# Minibinder design against a streptococcal DUF3990 protein

The target is a DUF3990 domain-containing protein from Streptococcus, and the sequence used may represent just one domain of it.

Target sequence: MKLYHYSTFENFPSIQKEGLKIGSDGFVYLAESHELARAFAYFYGLQAYALFEVDIEPNEISESTDHNAEYFKGLTQKTSAKCYISEHNIPADRVKFIDMFWV

The binding site combines a helical stretch of the target (Phe9, Glu10, Phe12, Pro13, Gln16), strand residues (Ala48, Ala50, Phe97 through Met100, Trp102) and the loop residue Gln47. The binder, 83 residues long, faces it with two helices.

Starting binder: QRFTLEFEAKTAKQVETYASILEGMLGNFKRNGVVDEGVPVELDFEMKKKGKSFELTVEVTGENPDAIRERFTDFRDKVLAMQ

All structures and binding outcomes here are computational predictions, and none has been measured. Each round edits the baseline, meaning the best binder so far, and is compared with it.

## Round 1: Glu16Val, Met25Ser, Asn28Leu

In the binder's first helix, Glu16 grazes target Pro13, Met25 rests on target Met100, and Asn28 hydrogen-bonds to the target backbone at Phe97 and Ile98. The variant ranks far lower, with no reliable pose, and the baseline stays. Leucine cannot make asparagine's side-chain hydrogen bonds and serine has little reach, so either could contribute.

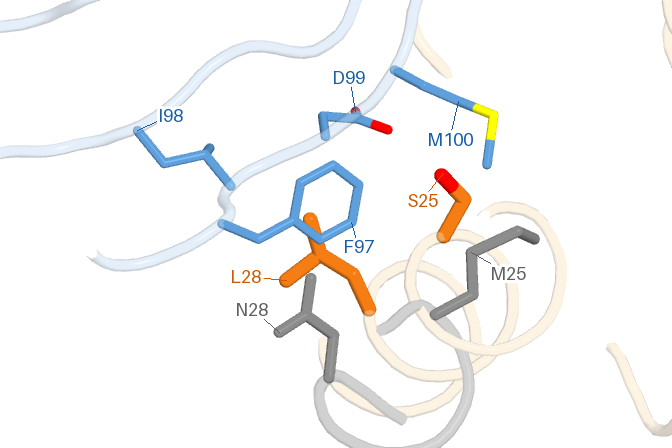
Asn28Leu and Met25Ser beside target Phe97, Ile98, Asp99 and Met100, with old side chains gray, new ones orange and target residues blue. Only one of the repeated predictions is pictured each time, with dashes for its possible hydrogen bonds; a bond that most other predictions lack is treated as absent in the text.

## Round 2: Glu16Ile, Phe75Ala, Lys78Arg

Binder Glu16 is edited alongside two second-helix residues: Phe75, which lies against target Met100 and Trp102, and Lys78, which also meets Trp102. Predicted binding is sharply reduced, and the set is dropped. No dependable complex emerges, though removing a large ring from a hydrophobic contact is a plausible cause.

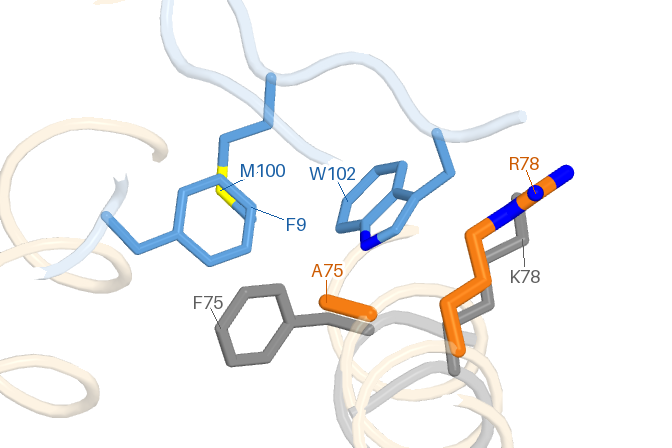
Phe75Ala and Lys78Arg with target Phe9, Met100 and Trp102.

## Round 3: Gly24Ala, Lys78Val

Binder Gly24, in the first helix, only brushes target Phe12, Gln16 and Phe97, while Lys78 leans on target Trp102. The pair is predicted to improve binding and becomes the baseline.

Ala24 now sits against Phe12 and Phe97, and Val78 keeps the Trp102 contact. Binder Arg71 gains a hydrogen bond to the target's Met100 backbone, although Phe75 loses its contact with that residue. Alanine's methyl probably fills a small gap and steadies the helix, but the two edits' contributions cannot be separated.

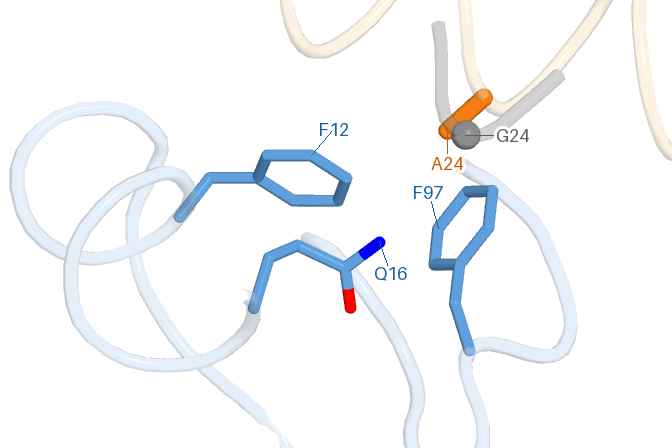
Gly24Ala with target Phe12, Gln16 and Phe97.

## Round 4: Arg71Lys, Phe75Glu, Met82Ile

All three lie in the binder's second helix. Arg71 forms a salt bridge with target Asp99 and contacts Met100 and Trp102; Phe75 touches target Phe9 and Trp102; Met82 reaches target Phe9 and Gln47. The variant scores far below the baseline and is discarded. Its placement is uncertain, but a carboxylate at 75 would likely be costly to bury between aromatic rings.

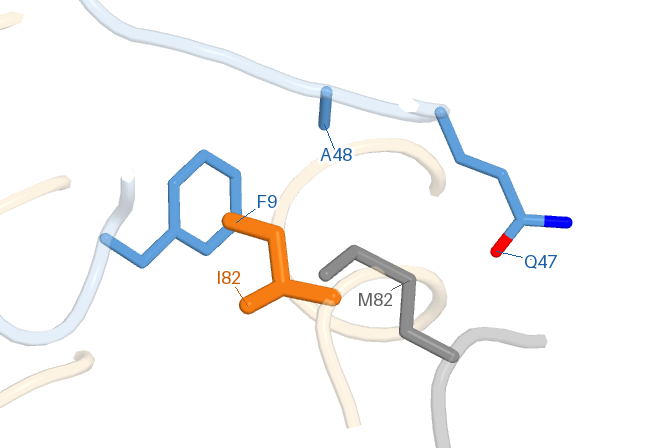
Met82Ile, overlaid on the baseline pose, with target Phe9, Gln47 and Ala48.

## Round 5: Ile21Met, Asn28Met, Asp74Met

Binder Ile21 nestles among target Phe9, Phe12 and Met100, Asn28 bonds to the target's Ile98 backbone, and Asp74 lies against target Trp102. The three methionines are predicted to be strongly deleterious and are not kept. Without a credible pose the cause is unclear, although the amide at 28 is again missing.

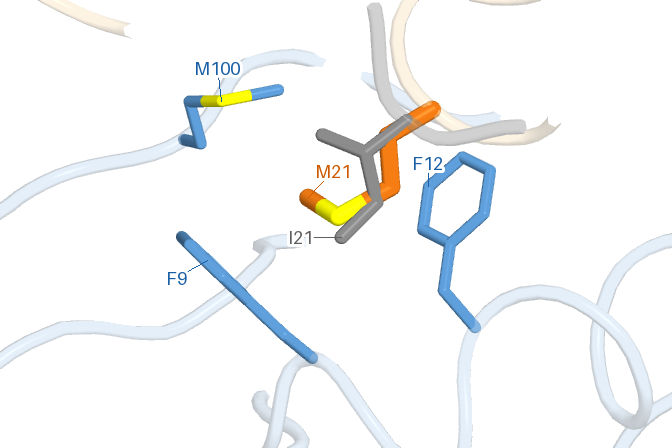
Ile21Met with target Phe9, Phe12 and Met100.

## Round 6: Thr17Ile, Ile21Met

Binder Thr17 touches target Phe9 and Pro13, one helical turn from Ile21 in its hydrophobic cluster. This pair ranks lower, leaving the baseline in place. Met21 keeps isoleucine's partners, but Ile17 retains only Pro13, and binder Tyr18 also loses Phe9. Thinner coverage of that ring may explain the drop.

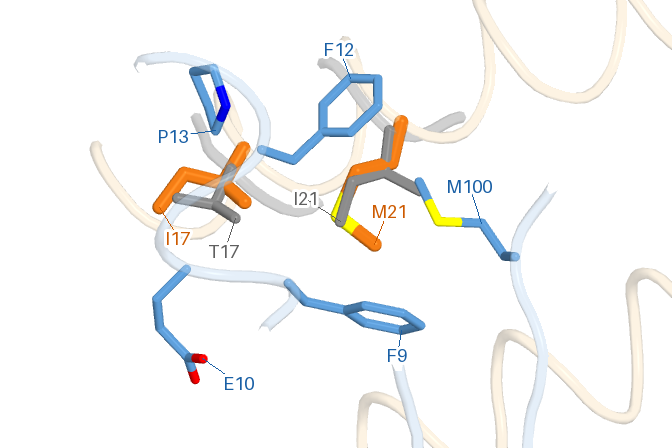
Ile21Met and Thr17Ile with target Phe9, Glu10, Phe12, Pro13 and Met100.

## Round 7: Ser20Pro, Arg71Lys

Binder Ser20 rests on target Phe12, and Arg71 pairs with target Asp99. The edits are predicted to impair binding severely and are rejected. No trustworthy pose is found. Lysine preserves the charge, whereas proline removes a backbone hydrogen-bond donor within the first helix, making it the likelier cause.

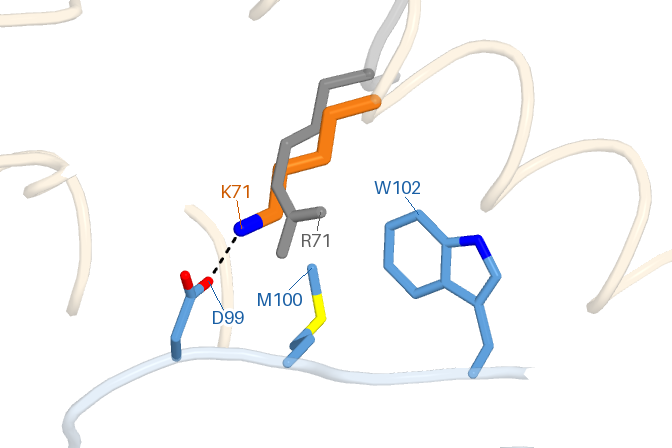
Arg71Lys with target Asp99, Met100 and Trp102.

## Round 8: Ile21Met, Ala24Gly, Val78Lys

These edits replace binder Ile21, between target Phe9, Phe12 and Met100, and restore the starting residues in place of Ala24 (on target Phe12 and Phe97) and Val78 (on target Trp102). The result scores below the baseline, which stands.

Met21 and Lys78 keep the same partners, but Gly24 hardly reaches the rings, and binder Arg71 loses its backbone hydrogen bond. This fits a benefit from the round 3 pair, though Met21 could share the blame.

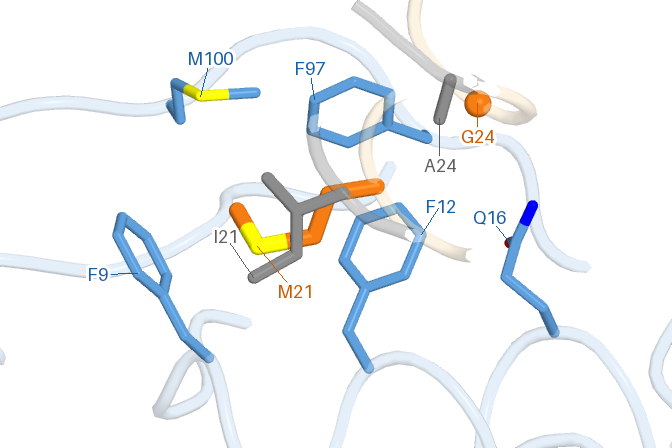
Ile21Met and Ala24Gly with target Phe9, Phe12, Gln16, Phe97 and Met100.

## Round 9: Ile21Leu, Met25Gln, Arg71Lys

Binder Ile21 contacts target Phe9, Phe12 and Met100, and Met25 covers target Phe97 and Met100. Arg71 engages target Asp99, the Met100 backbone and Trp102. Predicted binding is greatly improved, and all three edits enter the baseline.

Leu21 trades Met100 for Phe97, so it touches three target phenylalanines. Gln25 keeps methionine's partners, and Lys71 keeps arginine's interactions while also lying against Met100. Binder Phe72 and Phe75 close onto Met100 too, and Val79 meets target Phe9 as Thr17, Tyr18 and Met82 leave it.

Leucine's different branching may let both helices seat better, but no edit is tested alone. Lys71's presence here suggests that its companions caused the losses in rounds 4 and 7.

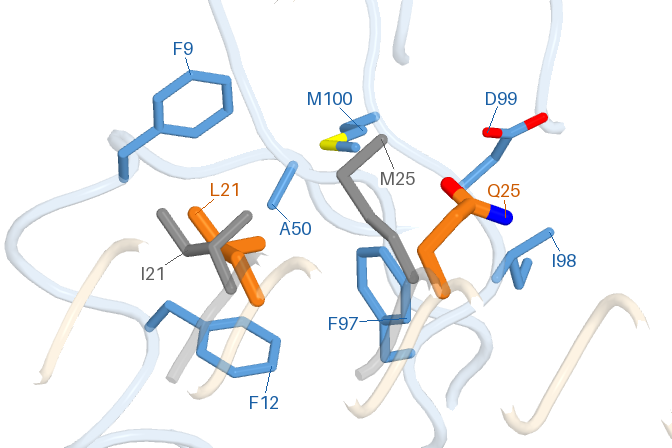
Ile21Leu and Met25Gln with target Phe9, Phe12, Ala50 and Phe97 through Met100.

## Round 10: Leu21Tyr, Asn28Gln

Binder Leu21 sits among target Phe9, Phe12 and Phe97, while Asn28 bonds to the target backbone at Phe97 and Ile98. The variant ranks far lower and is set aside, lacking a convincing pose. Tyrosine may crowd the cluster, and glutamine's extra carbon may misplace the amide.

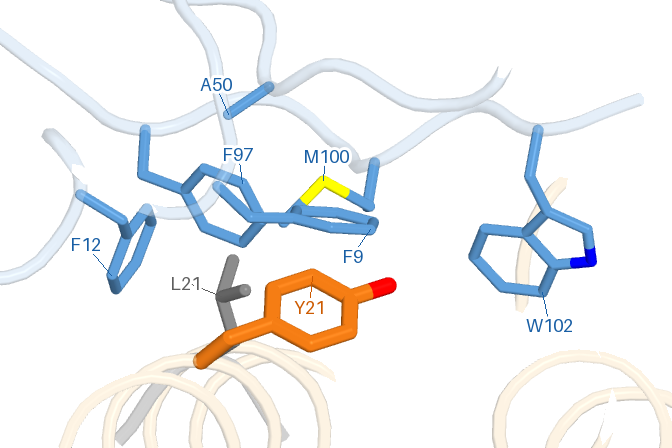
Leu21Tyr with target Phe9, Phe12, Ala50, Phe97, Met100 and Trp102.

## Round 11: Glu8Asn, Thr17Val, Val78Arg

Binder Glu8, on the first strand, has no lasting target contact; Thr17 touches target Pro13 and Val78 target Trp102. The combination is predicted to be deleterious and is not adopted.

The binder shifts, with Val17 adding target Phe9 and Arg78 reaching target Asp99 and the Met100 backbone. Binder Lys71 loses its salt bridge, and Gln25 comes away from Phe97 and Met100. The new contacts apparently fail to repay those lost.

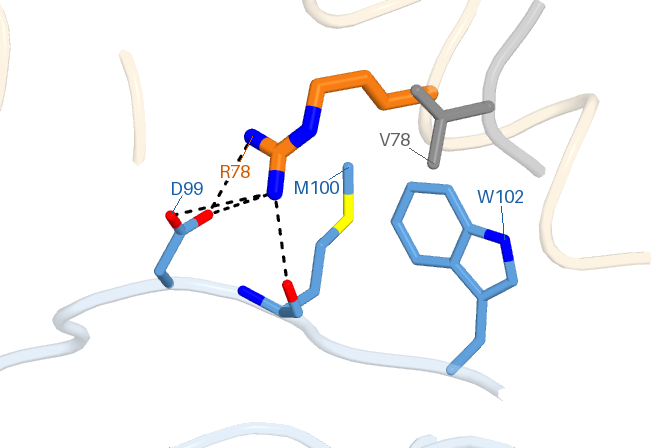
Val78Arg with target Asp99, Met100 and Trp102, the old binder overlaid on the new pose.

## Round 12: Lys71Glu, Phe75Tyr

Binder Lys71 pairs with target Asp99, and Phe75 spans target Phe9, Met100 and Trp102. Predicted binding falls steeply, so the baseline holds. The complex cannot be modelled with confidence. Glutamate would probably repel Asp99, and tyrosine's hydroxyl may suit the nonpolar surroundings poorly.

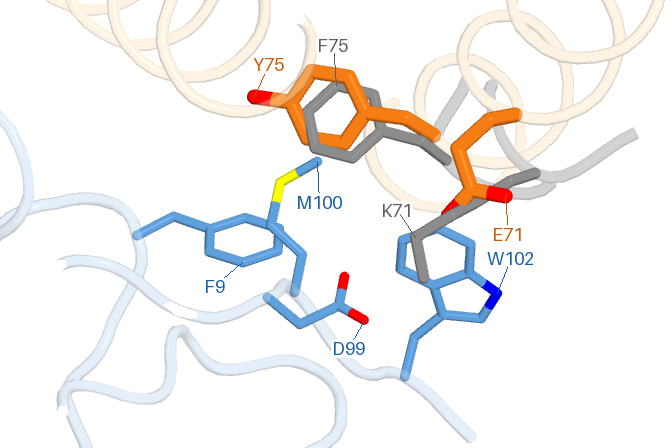
Phe75Tyr and Lys71Glu with target Phe9, Asp99, Met100 and Trp102.

## Round 13: Leu21Ile, Leu22Phe, Phe72Gly

Binder Leu21 contacts the three target phenylalanines, Leu22 skims target Met100, and Phe72 presses against it. This set scores far below the baseline and is dropped.

Ile21 swaps Phe97 for Met100, and Phe22 also meets Met100, but Gly72 makes no stable contact and binder Lys71 loses its backbone hydrogen bond. Glycine probably leaves a cavity and loosens the second helix, and undoing Leu21 may add to the cost.

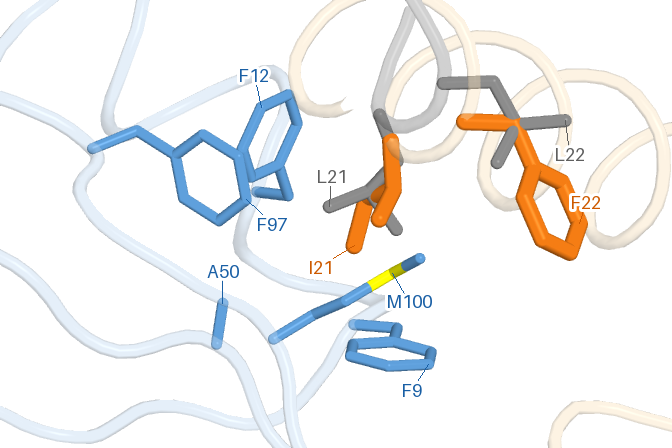
Leu21Ile and Leu22Phe with target Phe9, Phe12, Ala50, Phe97 and Met100.

## Round 14: Thr17Val, Ser20Ala

Binder Thr17 rests on target Pro13 and Ser20 on target Phe12. The edits are predicted to be neutral and are not carried forward. Val17 adds target Phe9 and Glu10, and Ala20 keeps Phe12, while binder Leu21 and Gln25 lose target Phe97. Gains and losses may cancel, and neither hydroxyl appears essential.

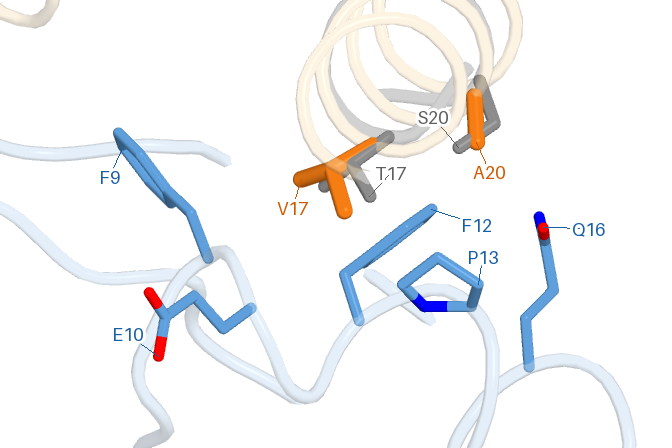
Thr17Val and Ser20Ala with target Phe9, Glu10, Phe12, Pro13 and Gln16.

## Round 15: Glu8Asn, Ser20Ala

Binder Glu8 makes no steady contact, and Ser20 touches target Phe12. Predicted binding is essentially unchanged, and the baseline remains. Asn8 stays clear of the target and Ala20 still meets Phe12, suggesting that either small residue serves at 20.

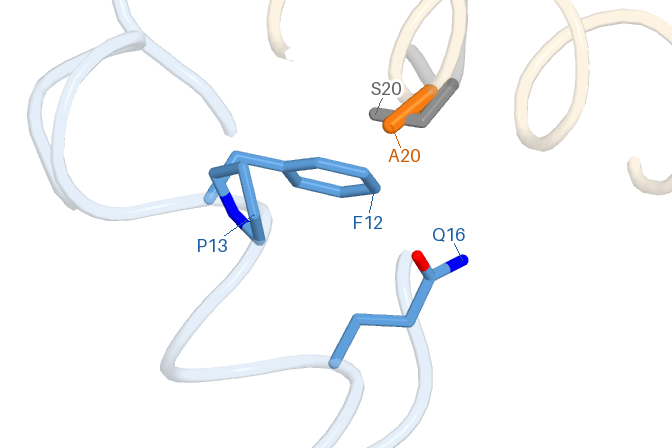
Ser20Ala with target Phe12, Pro13 and Gln16.

## Round 16: Asp44Glu, Val78Arg

Binder Asp44, on the second strand, has no persistent target partner, while Val78 lies on target Trp102. The variant ranks about level with the baseline and does not replace it.

Glu44 likewise finds no partner. Arg78 keeps Trp102 and bonds to the target's Val103 backbone, but binder Asn28 loses its bond to Phe97 and Phe75 leaves Met100. Each round 11 edit has now appeared in a neutral variant, so that loss may reflect the combination and its shifted pose.

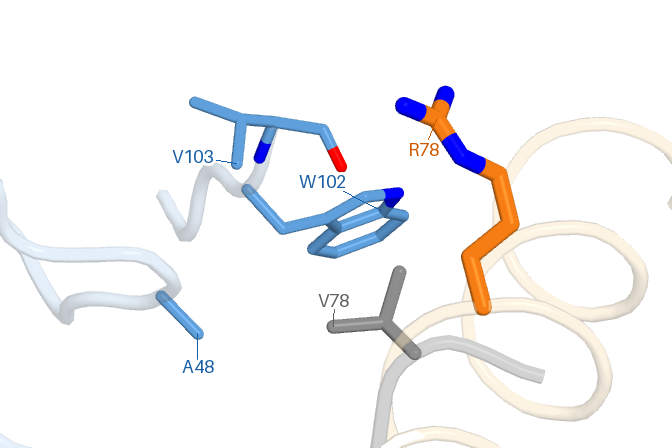
Val78Arg with target Ala48, Trp102 and Val103.

## Round 17: Ser20Asp, Leu21Phe, Ala24Tyr

Binder Ser20, Leu21 and Ala24 all touch target Phe12, the latter two also reach Phe97, and Leu21 meets Phe9. The trio is predicted to impair binding heavily and is discarded. No reliable pose results, perhaps because two added rings and a charge overfill a snug hydrophobic junction.

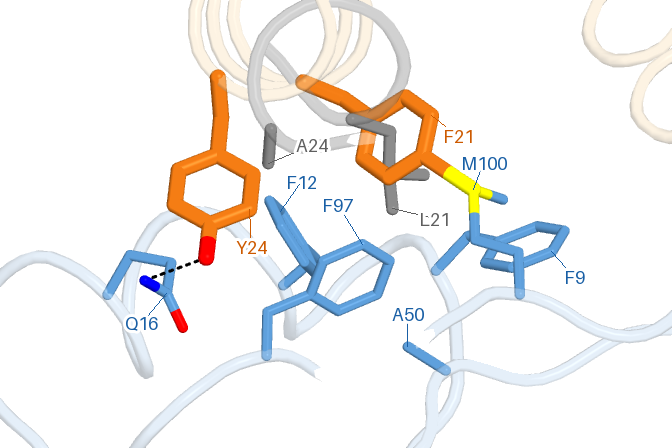
Leu21Phe and Ala24Tyr with target Phe9, Phe12, Gln16, Ala50, Phe97 and Met100.

## Round 18: Asn28Lys, Phe72Tyr, Met82Ala

Binder Asn28 bonds to the target backbone at Phe97 and Ile98, Phe72 contacts target Met100, and Met82 touches target Gln47. The variant scores far below the baseline and is not kept. Its pose is uncertain, but lysine cannot both donate and accept hydrogen bonds as asparagine does, and the other edits could disturb packing.

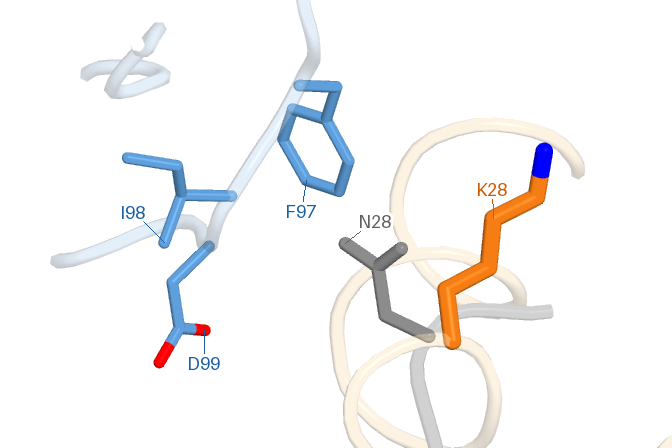
Asn28Lys, overlaid on the baseline pose, with target Phe97, Ile98 and Asp99.

## The resulting design

The best design is the round 9 variant, carrying Ile21Leu, Gly24Ala, Met25Gln, Arg71Lys and Lys78Val. It ranks far higher than the start, and its interface is predicted with confidence.

Final binder: QRFTLEFEAKTAKQVETYASLLEAQLGNFKRNGVVDEGVPVELDFEMKKKGKSFELTVEVTGENPDAIREKFTDFRDVVLAMQ

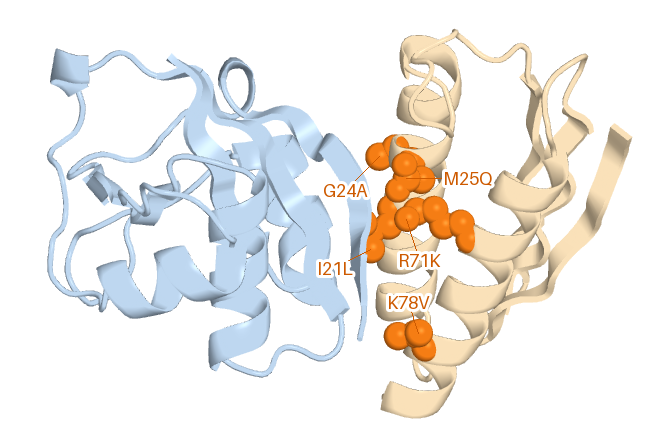
The whole final complex, with the target pale blue, the binder pale orange and side chains that differ from the start as orange spheres.

## What the target wants from a binder

The predictions favor close hydrophobic packing flanked by polar anchors. On the binder's first helix, that means leucine at 21 among target Phe9, Phe12 and Phe97, a small alanine at 24, and glutamine at 25 across Phe97 and Met100. Asparagine at 28 holds the target backbone, and every variant replacing it ranks far lower, though always with other edits present.

On the second helix, they favor a positive charge at 71 facing target Asp99, best seen with lysine, and phenylalanines at 72 and 75 covering target Met100, with 75 also reaching Phe9 and Trp102. Binder positions 17, 20 and 78 appear more forgiving, accepting threonine or valine, serine or alanine, and valine or arginine in some combinations.

The predictions disfavor variants with aromatic bulk at binder positions 21 or 24, proline at 20, acidic residues at 20, 71 or 75, or a shrunken or hydroxylated ring at 72 or 75. All of these come from combined edits, so each individual preference remains an inference.